Side-chain changes in a minibinder against a DUF4097 domain-containing protein

The target, a DUF4097 domain-containing protein or one domain of it: MITLEVQKGKIDTSNGSINIKNLVMKNEFEIDTSNGTVKVGKTNAAGYDLSTSNGHITVEGKNKSDEFEKNTSAENVLSIDTSNGNIYVN

The starting minibinder, 65 residues long: DYMLIPFEFDGNSYRVKLSKEPDSDEYGVVEIPLKDSKGNDFIAYFYYKLKDGKIDELRIIIEEV

Computed backbone of the complex, before any changes:
């Protein structure tokens, strides 16, 4: 299985859904979209900073509100922001 | 010599080739044509820096054509 492995990264798009099945990050990784669902399957992220304006957030199969923060002072925080779409992180 | 990274955009899967020996400034760029699920055209720009043969920084910018 091909894993996306980086020290840090960022994805910017206006439209379209993003799916990363396996993400390994040493430092921060950021995904910003206006319209689209973002899914990250497996990751080694120690912290999360997730937000959507119109959508739902699910982390490890548990529904969250339209914002979810965990351990944001960690070295490797996964940040995902979309305006219209859902966020799934397993 | 290159590395493959997985990238999925709007239900379409891509394997993007990044050179392990980019230009002399160790900064690489790859342009990949993409399509959304409706068939609209996009271009993804993969900007990357390598350190010790691994991806240090990766920035992907996707724009509608």
């Amino acid at each position: 299985m091909i894993t996306l492995e980086v020290q840090k990264g960022k994805i910017d798009t206006s439209n379209g859904s993003i799916n990363i099945k396996n993400l390994v990050m040493k430092n921060e990784f950021e995904i910003d979209t206006s319209n689209g669902t973002v899914k990250v399957g497996k990751t080694n992220a120690a912290g999360y900073d997730l937000s959507t304006s119109n959508g739902h957030i699910t982390v490890e199969g548990k529904n969250k509100s339209d914002e979810f923060e965990k351990n944001t002072s960690a070295e490797n925080v996964l940040s995902i922001d979309t305006s219209n779409g859902n966020i799934y992180v397993n | 010599d290159y590395m493959l990274i997985p990238f999925e955009f709007d239900g379409n899967s891509y394997r993007v080739k990044l050179s392990k020996e980019p230009d002399s400034d160790e900064y690489g760029v790859v342009e990949i044509p993409l399509k959304d699920s409706k068939g609209n055209d996009f271009i993804a720009y993969f900007y990357y820096k390598l350190k010790d043969g691994k991806i240090d920084e990766l920035r992907i910018i996707i724009e509608e054509v």

The site was mostly β-strand. Binder strand 5 paired its backbone with target residues Q7 to D12, while strand 1 and the following loop paired with target S17 and N19. Nonpolar binder side chains rested against target L4, V6, I11 and I18. Below, residues belong to the binder unless marked as the target's.

All structures were computer models, and effects on binding were predicted from them, not measured. Each step started from the best design so far and was compared with it.

Step 1 made the change E8Y in strand 1, where glutamate had hydrogen-bonded to target N19. Predicted affinity fell, and E8 stayed. Tyrosine kept the backbone pairing and lay against target N19 and K21, but lost the side-chain hydrogen bond, a likely cause. A salt bridge between R59 and target D12 also disappeared.

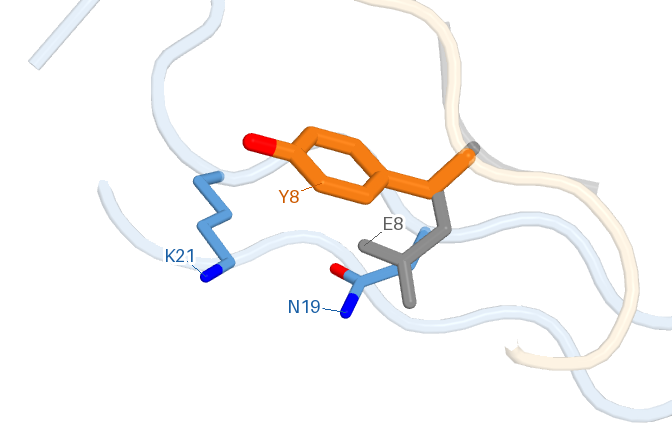
E8Y beside target N19 and K21, with the old side chain gray, the new one orange and target residues blue. Throughout, dashed lines are the polar contacts of just the one model drawn; the text counts only contacts that most of the models share.

Step 2 combined F7W and I60H, replacing the partners of target I18 and I11, respectively. The predicted loss was large, and both were discarded. No reliable binding arrangement emerged. A bulkier ring or a polar histidine may have fitted these nonpolar contacts poorly.

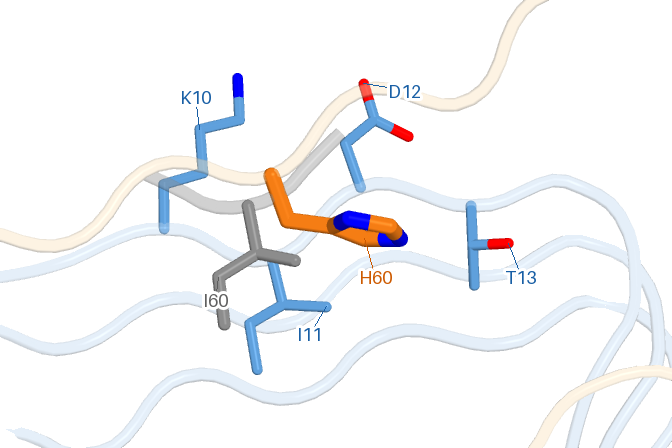
I60H with target K10, I11, D12 and T13.

In step 3, L58V shortened a strand 5 residue that touched target V6 and shared backbone hydrogen bonds with target K8 and K10. The variant ranked worse and was dropped. Valine kept those contacts, although D56 lost its hydrogen bond to target Q7. Leucine's longer reach probably filled the space better.

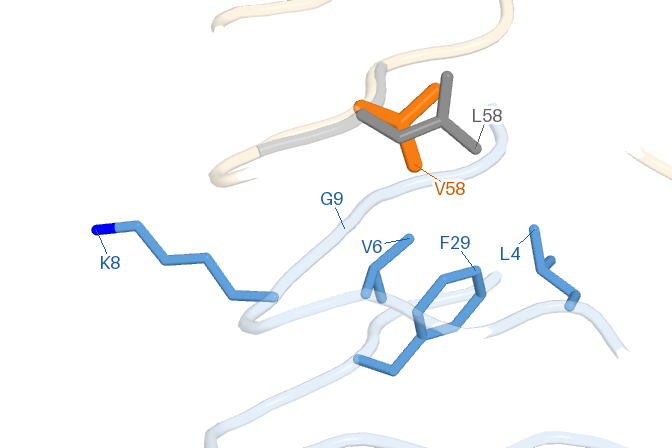
L58V among target L4, V6, K8, G9 and F29.

Step 4 tried E57D, at a glutamate lying against target K8. Predicted binding improved, and the change was kept. Aspartate still touched that lysine, offering the same charge on a shorter arm. Nearby, R59 lost both its salt bridge to target D12 and its closeness to the like-charged target K10, so reduced repulsion may have helped.

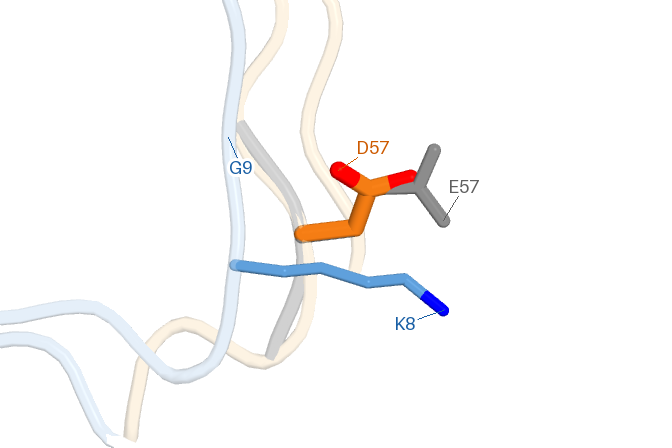
E57D beside target K8 and G9.

Step 5 paired I5K with E8H in strand 1, where I5 had touched target L4 and E8 had bonded to target N19. The pair ranked far worse and was rejected. The binder could not be placed with confidence, perhaps because a charge met a nonpolar patch, a hydrogen bond was disturbed, or both.

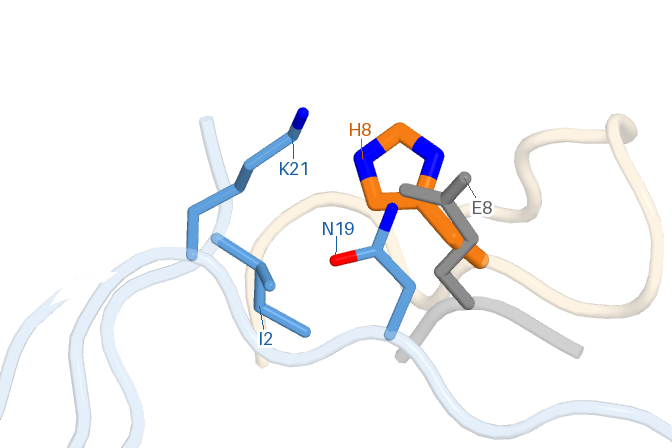
E8H with target I2, N19 and K21.

Step 6 made I5V alone, trimming the side chain next to target L4. Predicted binding was essentially unchanged, and isoleucine stayed. Valine only grazed the leucine, suggesting that close packing here was dispensable.

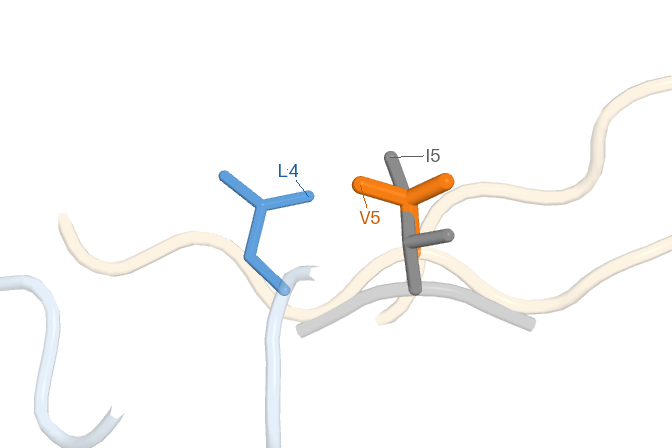
I5V beside target L4.

Step 7 brought L4I, G28A and D56F. Of the old residues, only D56 had steadily engaged the target, hydrogen-bonding to target Q7 and pairing with the backbone of target K8. The variant ranked about the same and was not adopted. Phenylalanine kept the pairing and lay against both residues, possibly making up for the lost hydrogen bond.

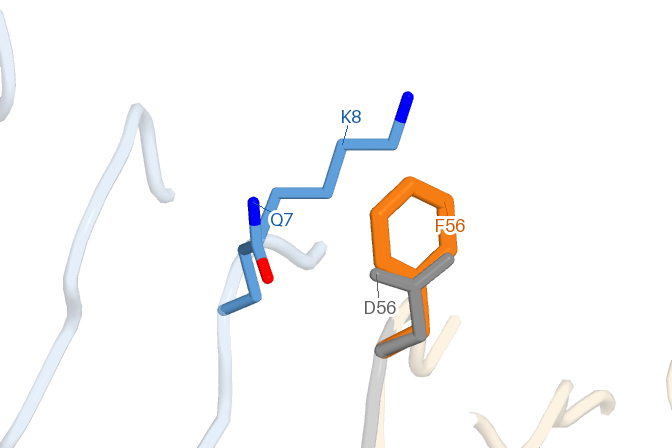
D56F beside target Q7 and K8.

Step 8 introduced E26K, F42Y and E63K. F42, in strand 4, had touched target N15, while neither glutamate had a regular target partner. The result was a predicted gain, and all three were carried forward. Tyrosine met the same asparagine and the lysines made no lasting contact, so the contacts did not explain the gain.

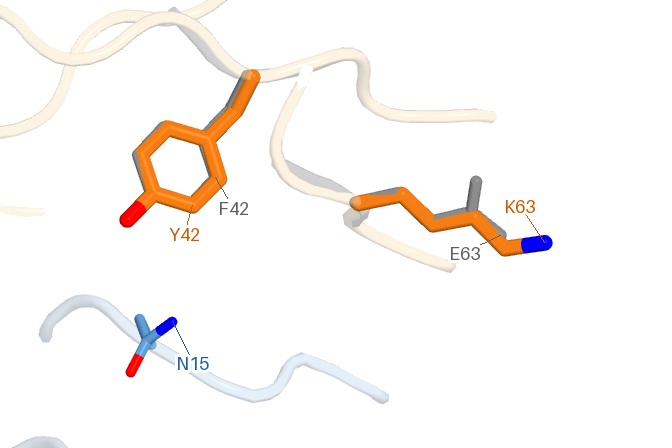
F42Y and E63K, with target N15.

In step 9, I55K and L58R replaced both strand 5 residues resting on target V6. Predicted affinity fell sharply, and neither was kept. The complex had no dependable geometry, plausibly because burying positive charges against a valine is costly.

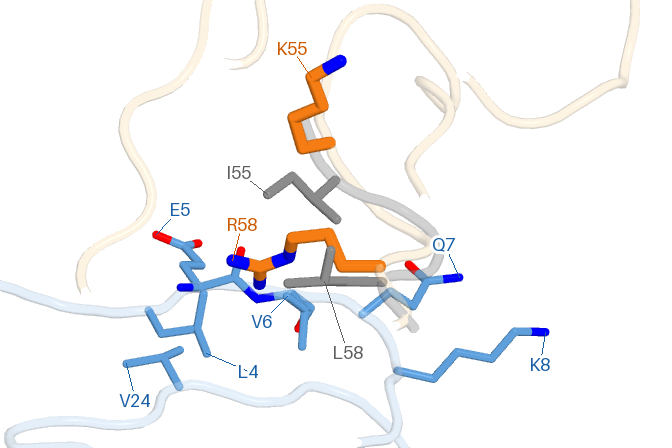
L58R and I55K laid onto the earlier design's pose, with target L4 to K8 and V24.

Step 10 changed three residues without steady target contacts: Y14Q in strand 2, V30T in strand 3 and D52N in a loop. The ranking hardly moved, so they were left behind. The new residues also stayed out of contact. P6 came to touch target L4 and R15 target I2, with no evident benefit.

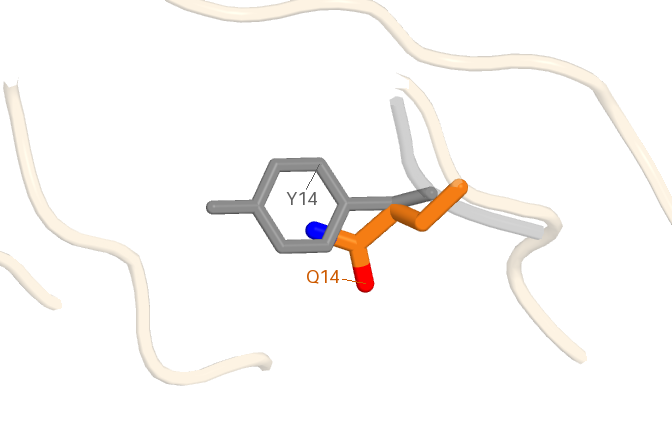
Y14Q, with no target residue near enough to draw.

Step 11 combined D10N, Y42I, D57N and R59H. Loop residue D10 had touched target G16 and bonded to target S17; the others had met target N15, K8 and, faintly, K10, respectively. This set underperformed in silico and was dropped. N10 kept its hydrogen bonds, N57 kept its contact, and H59 settled against target K10. However, N10 left target G16, and both I42 and F9 lost target N15. Looser packing on this target loop may have outweighed new contacts from E64 to target N15 and P6 to target L4.

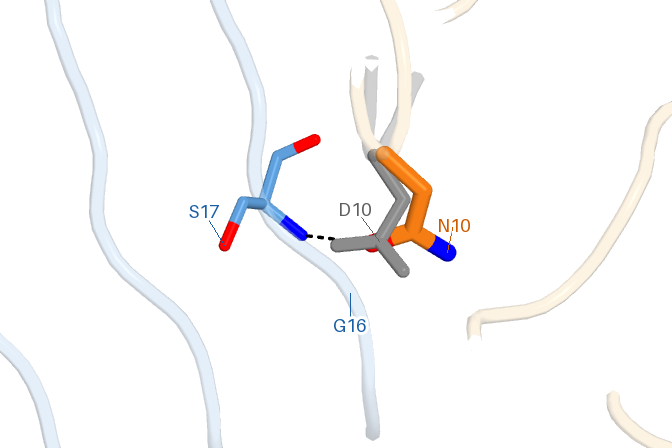
D10N beside target G16 and S17.

Step 12 applied E8Q and L58A to partners of target N19 and V6, respectively. Predicted binding was greatly reduced, and both were discarded. No trustworthy bound structure was obtained. Alanine may have left a gap, consistent with the earlier valine result, though E8Q could have contributed.

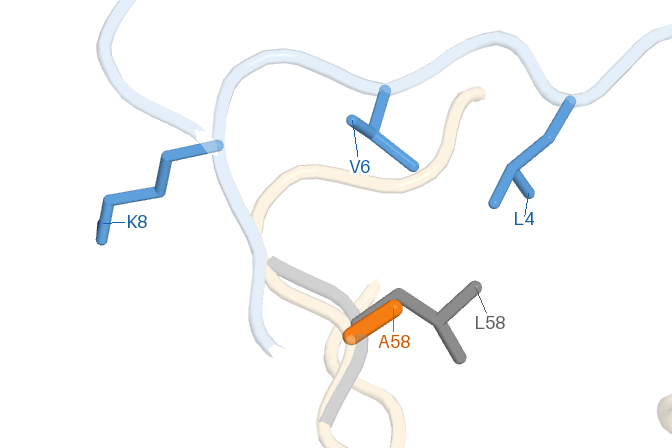
L58A with target L4, V6 and K8.

Step 13 tried P6L, D56E and L58Y. P6 had touched target I2 and T3, D56 had bonded to target Q7, and L58 had rested on target V6. A large predicted loss ruled the set out. The binder's placement became uncertain. Tyrosine may have been too bulky for position 58, but its effect was not isolated.

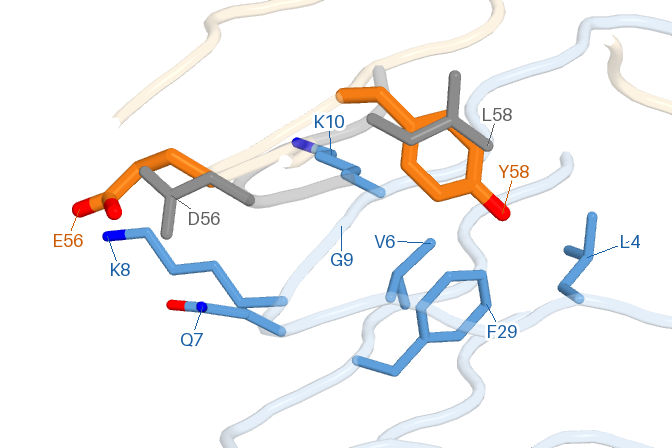
L58Y and D56E near target L4, V6, Q7, K8 and F29.

Step 14 made P22V in a loop and A44G in strand 4, both at positions lacking a steady target partner. The variant outperformed in silico and became the best design so far. Neither new residue engaged the target, but L58 now also reached target L4, perhaps through a small adjustment of the binder's fold.

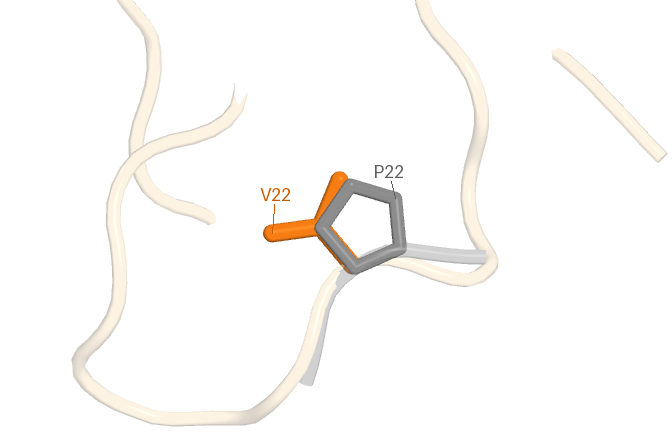
P22V, with no target residue within drawing range.

Step 15 revisited I5V and D56F, at the contacts with target L4 and Q7, alongside K17P and S19P in strand 2, off the interface. Predicted affinity rose, and all four were kept. F56 lay against target Q7 and K8, V5 only brushed target L4, and the prolines made no stable target contact. P6 lost target T3, and L58 lost target L4. Since I5V and D56F had appeared in neutral variants, the prolines may have helped indirectly, but the contacts offered no clear explanation.

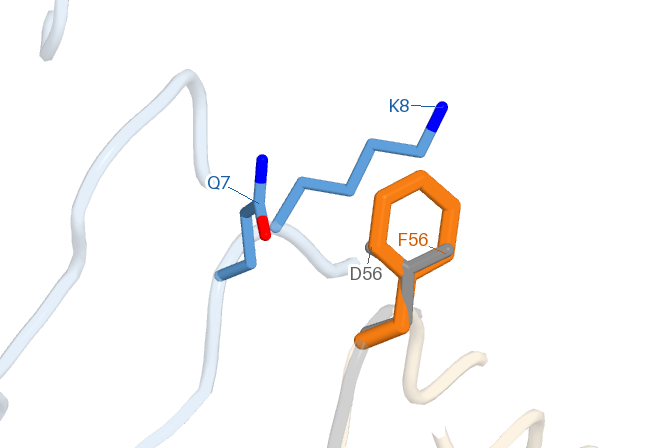
D56F with target Q7 and K8.

Step 16 combined E8Q, F9H, I55Q and I60Y. E8 had bonded to target N19 and by now formed a salt bridge with target K21. F9 had covered target N15, G16 and I18, while I55 and I60 had touched target V6 and I11. The design ranked far worse and was set aside. It yielded no convincing complex, possibly because three nonpolar contacts became more polar as the salt bridge's negative charge was removed.

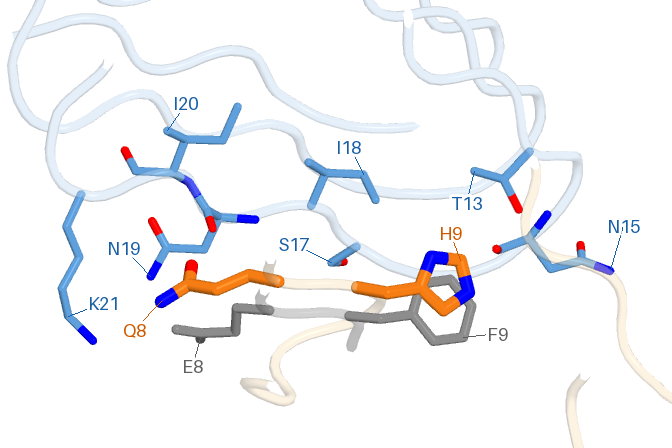
F9H and E8Q laid onto the earlier design's pose, near target N15, I18, N19 and K21.

In step 17, L58Q and R59W replaced the leucine on target V6 and an arginine that skimmed target K10. Predicted affinity fell steeply, and neither change survived. The binding arrangement was unresolved. Polar glutamine probably suited the valine poorly, although tryptophan's bulk may also have mattered.

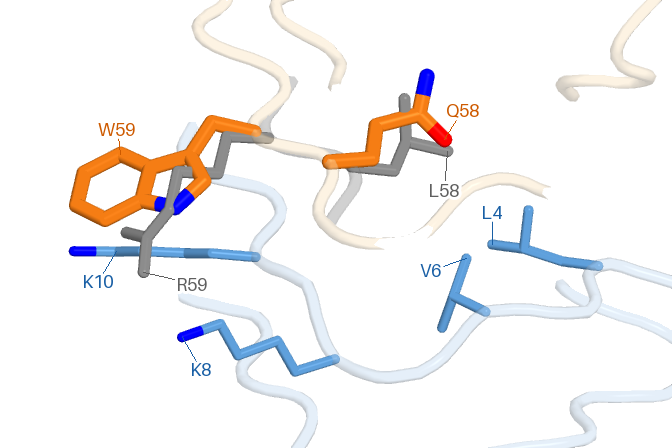
L58Q and R59W with target L4, V6, K8 and K10.

Step 18 made D57E and I60F, at the contacts with target K8 and I11. The predicted loss was large, and the pair was rejected. Both contacts and the backbone pairing persisted, and strand 1 even gained contacts, so the interface gave no obvious reason. Reversing step 4 probably cost something, and phenylalanine may have fitted less well than isoleucine.

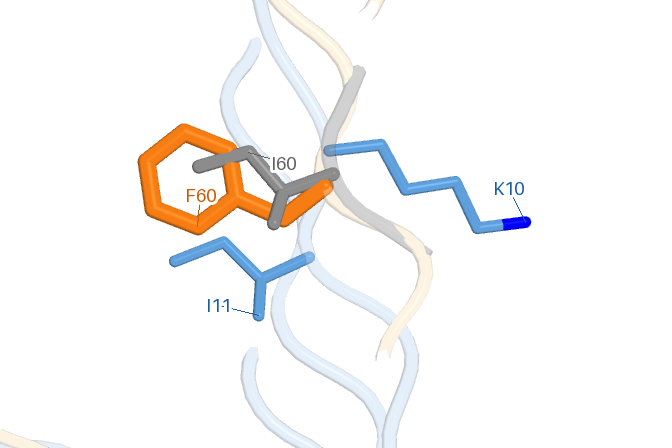
I60F beside target K10 and I11.

The best design overall came from step 15. It carried I5V, K17P, S19P, P22V, E26K, F42Y, A44G, D56F, E57D and E63K, ranked far better than the start, and had a confidently predicted interface.

Its sequence: DYMLVPFEFDGNSYRVPLPKEVDSDKYGVVEIPLKDSKGNDYIGYFYYKLKDGKIFDLRIIIKEV

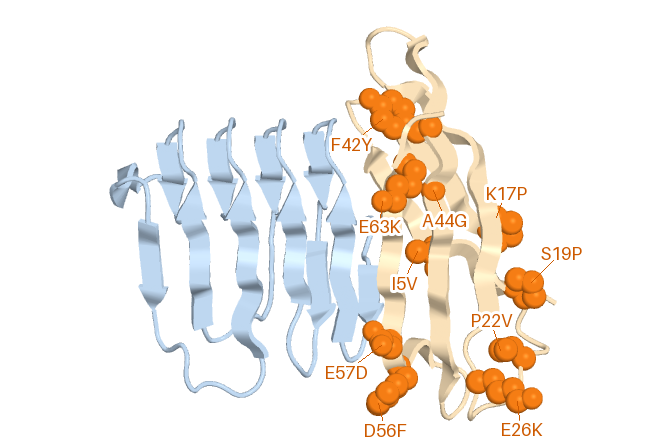
The final complex, with the target pale blue, the binder pale orange and side chains that differ from the start as orange spheres.

Against this target, the predictions favored a binder strand paired along target Q7 to D12, with aliphatic side chains: I55 and L58 on target V6, I60 on target I11, and the untested I62 on target T13. Every variant replacing L58 ranked worse, though only valine was tried alone. Beside target K8, aspartate was preferred to glutamate at position 57, while position 56 accepted aspartate or phenylalanine.

Along target N15 to K21, the favored designs kept glutamate at position 8 for target N19 and K21, aspartate at 10 for target S17, and aromatic rings at 9 and 42 against target N15, although most of this evidence came from combined changes. The predictions argued against putting charged or polar groups on the nonpolar contacts, shortening L58, or introducing rings at position 60.